Tuning a nanobody against a tail protein

An arginine on a loop of this tail protein, the target, sat beside strands carrying isoleucine, leucine and phenylalanine. The starting nanobody met this mix of charge and grease mainly with CDR3, the third of its binding loops.

Target sequence: MEGEGIMAIEQIPLRAVPAQTVQVTLAGQPVTLYLRQLGGRQYLSASWAGQVLCDTVLMVNRSAILRVPYTGFIGDIAVNDTQGDEAPDYTGWGSRWQLLFNSEA

Starting binder: QLQLVESGGGLVQAGGSMRLSCAASGSIRRYLMGWHRQAPGKQRELVAAILGDLINYDDSVKGRFTISRDNTKNTVYLQMNSLKVEDTAVYYCARREIFGRGRDDYWGQGTQVTVSS

Structure prediction before any mutation:
């Protein structure tokens, strides 16, 4: 049963640091995320169940990142800039920029 | 083509309240729905946005404005309380994609809100 949006969208908690590894369960799927900043840009690598979901993908605003129809992974991840339309910088994780998961994406 | 139609604007005295509505001709579920405003001579600025249960507000309206949605009516609301002259602007509704492969953004034509002292 669809809730009033609660069950589909969630924010992945991040710290405002240049690089981090985050272990998080998304729609019952334990995912490991690795974020790092290189040349002023944030990049994402993600793995699940021993599979690579993405490897060093440039993070931009409002674009699905994973795009993995072959893996059985349910959902996708995207960045939301709450103040504009700019690519994320590490200093703004958890404030200006949110990393979001949508289980119905 | 998706249509967004704002309503509820008008003239109100400072300290008053007003509720804006934005009716969409299609689904608003899973989209970033938002209210933006543009005062004369200024750039359009985000006022409030809602995506599922995630809500953000511009600092200038926190505690005074409340965004909400009714997915069954494909409608987004902005309840504006304790209005100030500085809130005078054309208010635009927007449907913006977060998890897409492109930018499929839609904007309403706007509704004027005028706050008099």

All structures and binding effects here were computed, and none was measured. Mutations always refer to the binder, and the residues it touched are the target's. Each candidate was built on and compared with the reference, the best design up to that point.

The first candidate combined R30K, D53S and R96L. Binder Arg30 in CDR1 had formed a salt bridge with Glu104, Asp53 in CDR2 had grazed Glu4, and Arg96 in CDR3 had leaned on the target's loop arginine, Arg62. With these mutations, predicted affinity climbed, and this became the reference. Lys30 touched Glu104 without the bridge, Ser53 had no steady partner, and Leu96 still lay against Arg62. Removing a repulsion between arginines may have helped, though no mutation was tested alone.

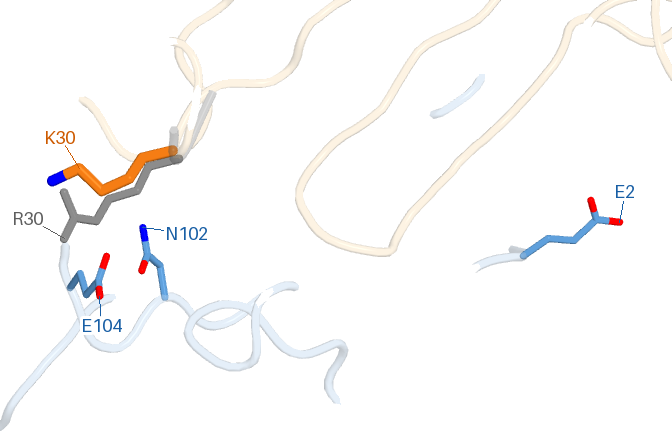
R30K, with the old side chain gray, the new one orange, and target Glu2, Asn102 and Glu104 blue. The close-ups each come from a single predicted structure, whose polar contacts are dashed; the text follows the consensus of the predictions, so the two can differ.

Next came L54V in CDR2 and E97D in CDR3. Binder Leu54 had rested on Leu100, and Glu97 had made a backbone hydrogen bond with Arg62. So edited, the binder was predicted to bind far less strongly. Both shorter residues only skimmed the target, and CDR3 lost backbone bonds to Ser63 and Ala64, suggesting a disturbed loop.

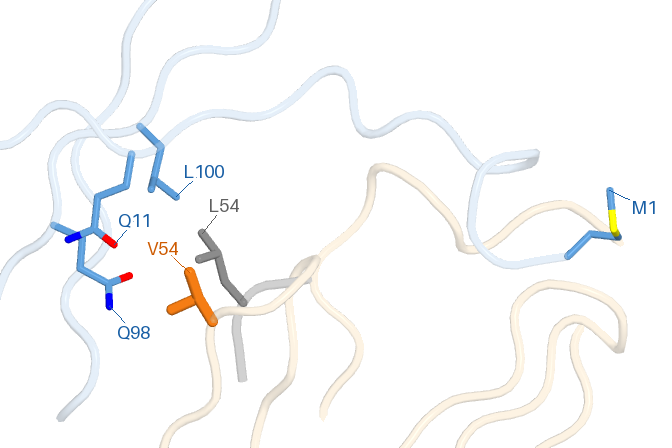
L54V with target Gln11, Gln98 and Leu100.

E97D was then paired with N56H, at a CDR2 asparagine that touched Thr82. The modelled complex showed greatly impaired binding. His56 kept that contact, but Asp97 barely reached Arg62, and binder Arg103 lost its hold on Asn61 and Arg62, again hinting at an unsettled CDR3.

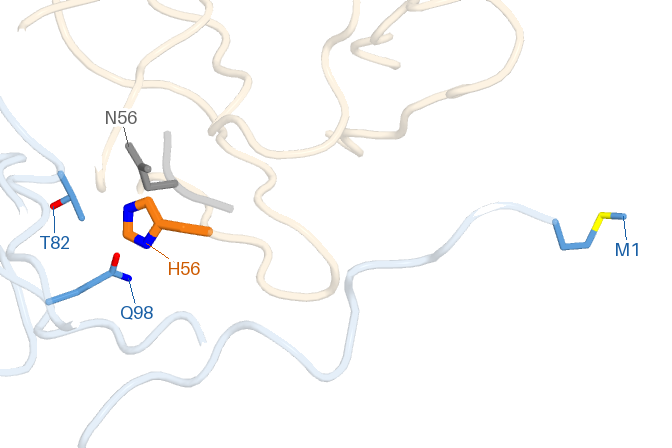
N56H with target Thr82 and Gln98.

Another candidate joined L54V, N56H and E97D, changing the partners of target Leu100, Thr82 and Arg62 together. Predicted affinity fell steeply. Val54 met Gln11 and Asp97 kept its backbone bond, but bonds to target Asn61 and Ala64 disappeared, perhaps because CDR3 sat differently.

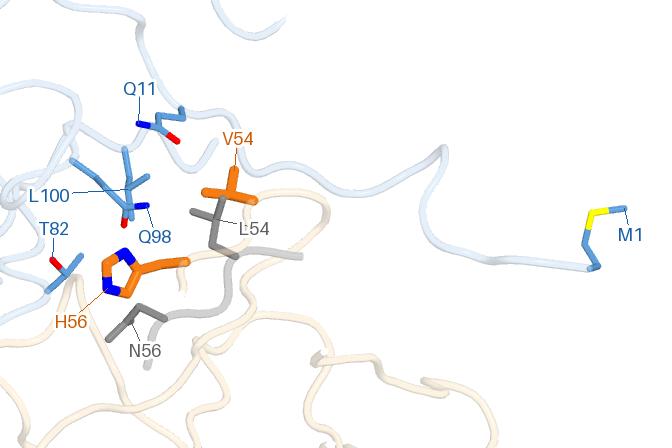
L54V and N56H with target Gln11, Thr82 and Leu100.

F99Y and G100K altered the middle of CDR3. Binder Phe99 had nestled among target Asp76, Ile77, Ala78, Leu100, Phe101, Asn102 and Ala105, while Gly100 bonded to the Ala64 backbone. This binder was expected to bind much less strongly. Tyr99 kept the same neighbours, but Lys100 lost the bond. Either the hydroxyl suited this largely hydrophobic patch poorly or the loop needed glycine's flexibility, it seems.

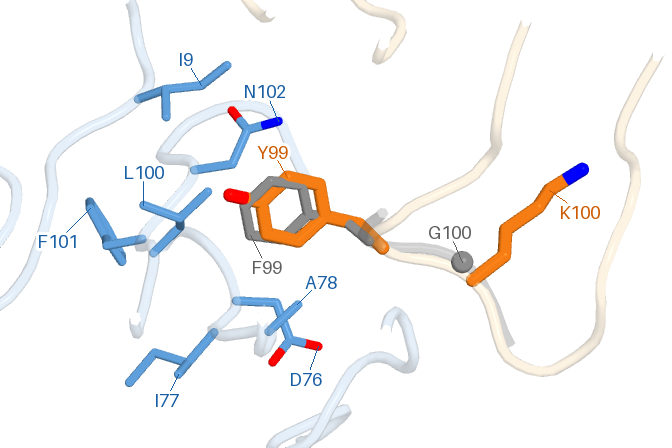
F99Y and G100K with target Ile77, Ala78, Leu100 and Phe101.

L54V and N56H returned with R29S, which replaced a CDR1 arginine salt-bridged to Glu104. Modelled binding was essentially unchanged, and the reference stayed. Ser29 made no lasting contact, Val54 reached Ile9 and Glu10, and His56 remained on Thr82. The same CDR2 pair had fared badly with E97D, which casts suspicion on the aspartate.

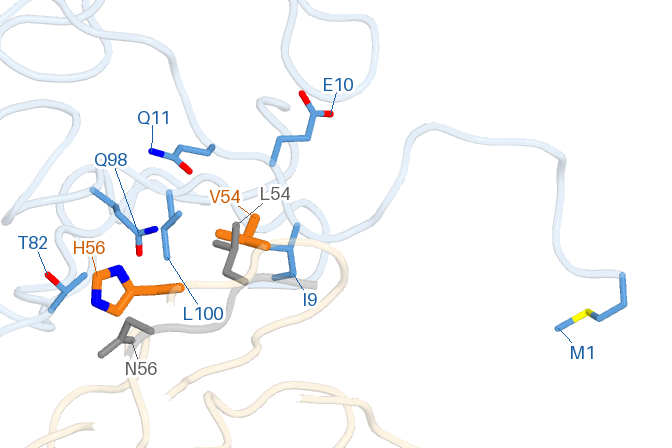
L54V and N56H with target Ile9, Glu10 and Thr82.

N56Y and R101Y replaced the asparagine on Thr82 and a CDR3 arginine lying against target Arg67. Here predicted affinity dropped. Tyr56 added a hydrogen bond to the Thr82 backbone, and Tyr101 touched Ala64 and Arg67 without charge repulsion. Binder Ile98 lost Asn80, but otherwise the contacts offered little explanation.

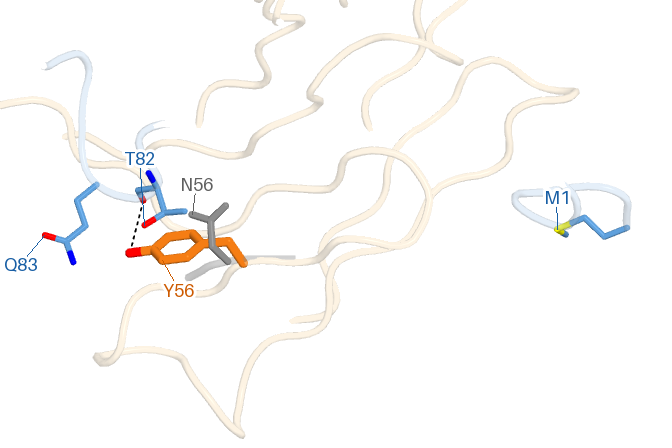
N56Y with target Thr82 and Gln83.

N56S changed that Thr82 partner again, alongside I98W. Binder Ile98 had sat against Arg62 and Asn80, its backbone bonded to Ser63. The candidate was predicted to bind far less strongly, and it had no reliable placement. Tryptophan may simply have been too bulky.

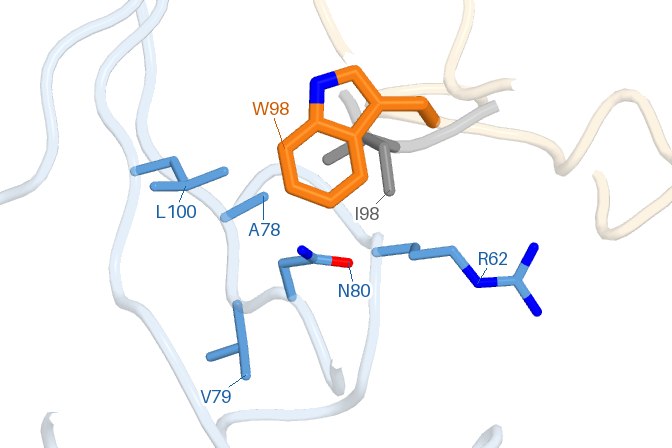
I98W with target Arg62, Ala78 and Asn80.

F99Q, R101D and D105Y replaced the ring on the hydrophobic patch, the arginine beside Arg67, and a CDR3 aspartate salt-bridged to Arg62. Following these mutations, computed binding was severely impaired. No trustworthy arrangement emerged, although losing both an aromatic anchor and a charge pair would be a plausible cause.

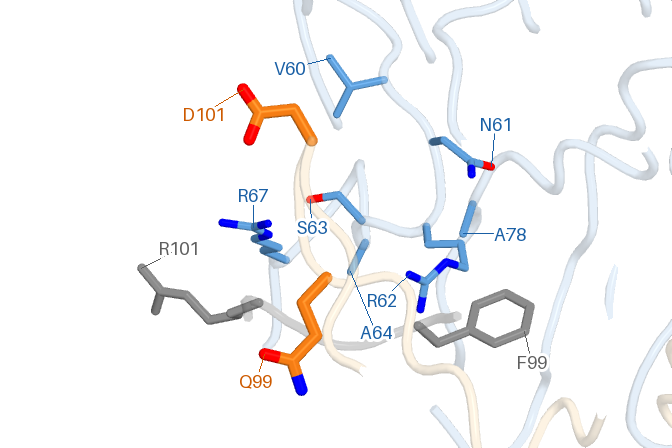
F99Q and R101D laid onto the earlier design's pose, with target Arg62, Arg67 and Ala78.

L96I and D105Y changed a leucine resting on target Arg62 and the aspartate paired with it. Predicted affinity declined. Ile96 hardly touched the arginine, Tyr105 offered it a hydrogen bond, and binder Glu97 lost its backbone bond there. A neutral partner probably substituted poorly for a negative one.

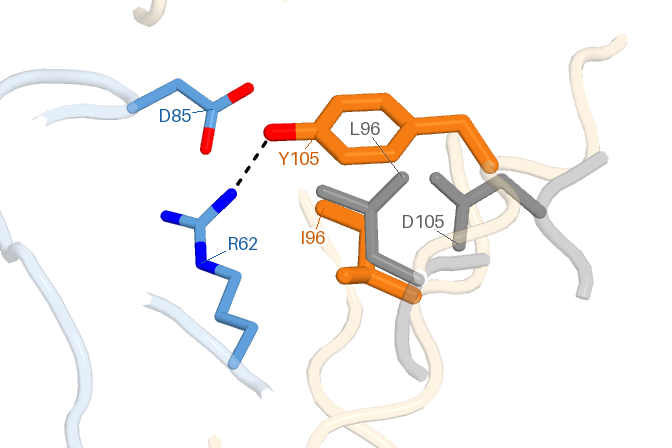
D105Y and L96I with target Arg62 and Asp85.

L51F and L54V replaced two CDR2 leucines that touched Ile9 and Leu100, respectively. This binder was predicted to bind more strongly and became the reference. Phe51 spanned both Ile9 and Leu100, while Val54 lay along Ile9, Glu10 and Gln11. Binder Arg29 and Lys30 also gained contact with Met7. The larger ring may have covered the hydrophobic surface that valine vacated, extending the packing overall.

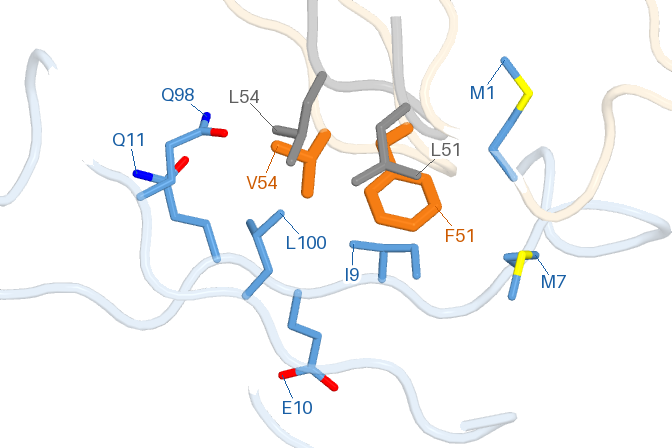
L54V and L51F with target Met7, Ile9, Glu10, Gln11 and Leu100.

E97D, F99M and D105E swapped the lengths of two acidic partners of Arg62 and replaced the ring on the hydrophobic patch. The complex showed much poorer predicted binding and no dependable pose. Preserving charge and hydrophobicity was apparently insufficient when shapes changed.

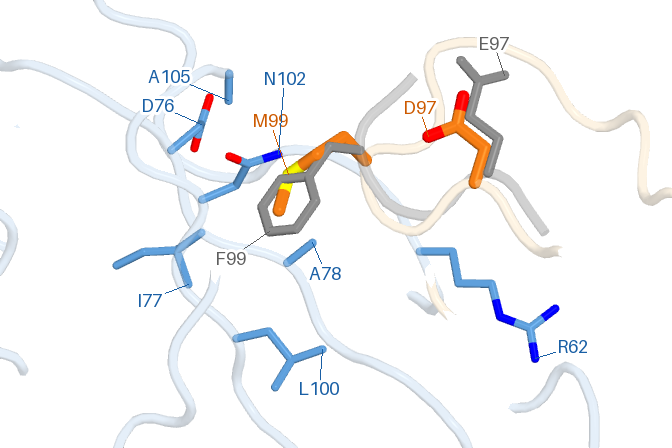
F99M and E97D with target Arg62, Ile77, Ala78 and Leu100.

F51M replaced the ring spanning Ile9 and Leu100, and L96W enlarged a leucine that now only brushed Arg62. Computed affinity fell sharply. Trp96 pressed against Arg62, but Met51 kept only Ile9, and CDR1 lost target Met7. Thinner hydrophobic packing may have outweighed the gains.

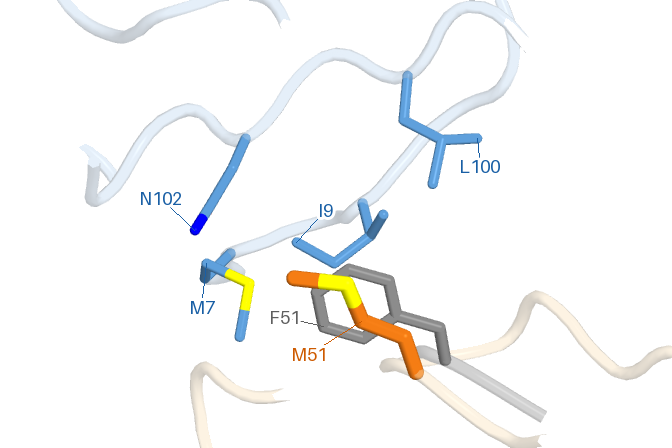
F51M with target Met7, Ile9 and Leu100.

V54H, R103N and D105S came together. Binder Val54 had lined Ile9 through Gln11, and Asp105 had paired with Arg62. In CDR3, Arg103 had touched Arg62, bonded to the Asn61 backbone and formed a salt bridge with Asp85. The edited binder was expected to bind far less strongly. Its position was uncertain, possibly because two salt bridges had been removed at once.

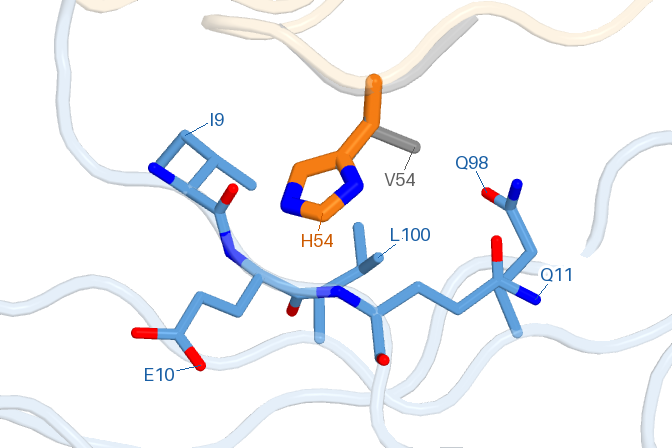
V54H laid onto the earlier design's pose, with target Ile9, Glu10 and Gln11.

F51M and V54L changed two CDR2 residues lying on Ile9, while R103E reversed the charge facing Asp85. Modelled binding was heavily impaired. Met51 kept Ile9 and Leu54 returned to Leu100, but Glu103 found no stable partner, plausibly repelled by the target aspartate.

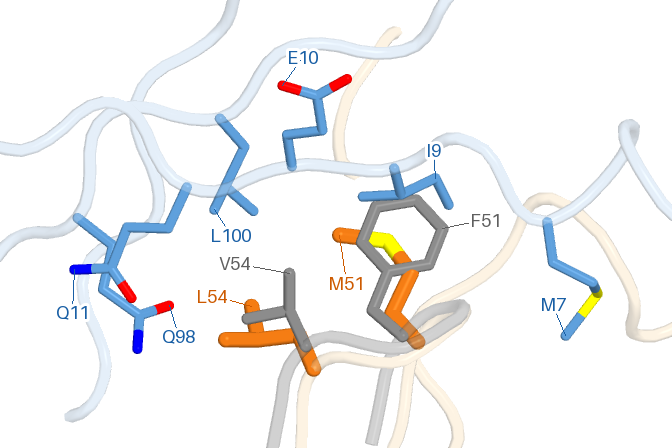
V54L and F51M with target Ile9, Gln11 and Leu100.

K30G, F51L and E97D replaced the lysine on Met7, the ring on Ile9 and Leu100, and the glutamate bonded to Arg62. Predicted affinity plunged. Gly30 merely grazed Asn102, and Leu51 reached only Ile9. Asp97 retained its backbone bond, so lost packing was the visible cost, while any harm from the aspartate went unexplained.

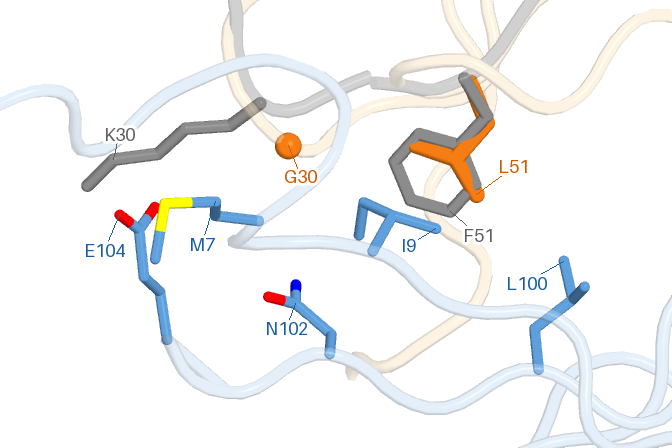
F51L and K30G with target Met7, Ile9 and Leu100.

G52V enlarged a CDR2 glycine that skimmed Ile6, Met7 and Ile9, and R103D replaced the arginine paired with Asp85. This binder was predicted to bind much less strongly. It shifted on the target, with Val52 against Ile6, CDR1 off Met7, and Asp103 lacking a steady partner. Charge reversal, added bulk or both could have been responsible.

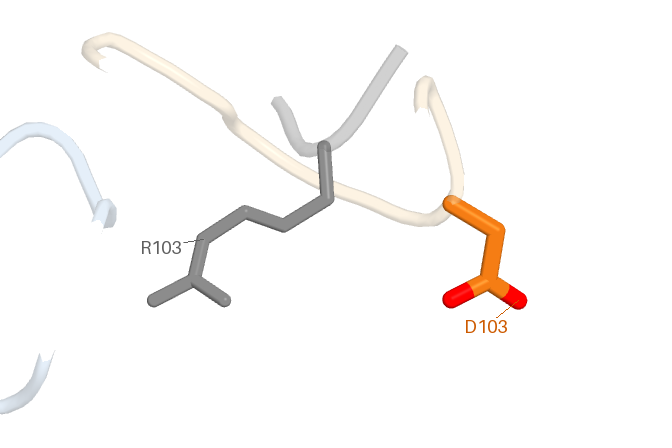
R103D, with the old binder laid onto the new pose and no target residue near enough to draw.

The best design overall carried R30K, L51F, D53S, L54V and R96L. It had a confidently modelled interface and was predicted to bind far better than the start.

Final binder: QLQLVESGGGLVQAGGSMRLSCAASGSIRKYLMGWHRQAPGKQRELVAAIFGSVINYDDSVKGRFTISRDNTKNTVYLQMNSLKVEDTAVYYCARLEIFGRGRDDYWGQGTQVTVSS

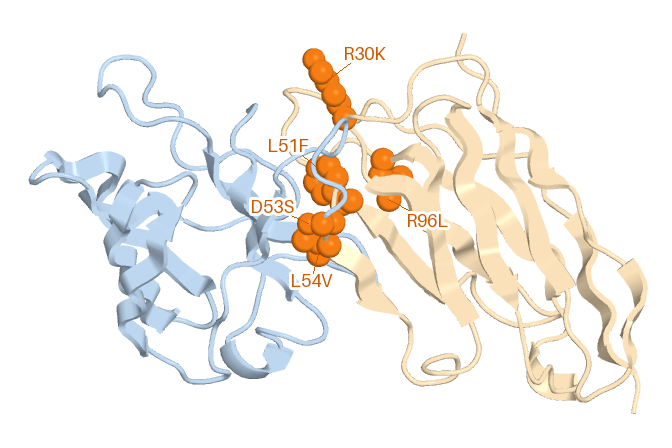
The final complex, with the target pale blue, the binder pale orange and the side chains changed from the start as orange spheres.

The predictions favor a binder that covers the target's hydrophobic strands and matches the charges around its Arg62. On the strands, that means an aromatic Phe99 on the patch around target Ile77 and Phe101, Phe51 across target Ile9 and Leu100, and a compact Val54 alongside. Around the arginine, it means a neutral Leu96, a medium-sized Ile98, a full-length Glu97 and a negative Asp105, with a flexible Gly100 in the loop and a positive Arg103 reaching target Asp85.

They disfavor shortening binder Glu97, placing an acid at position 103, replacing either phenylalanine, or putting tryptophan at 96 or 98. Because the mutations always came in groups, each of these preferences remains an inference.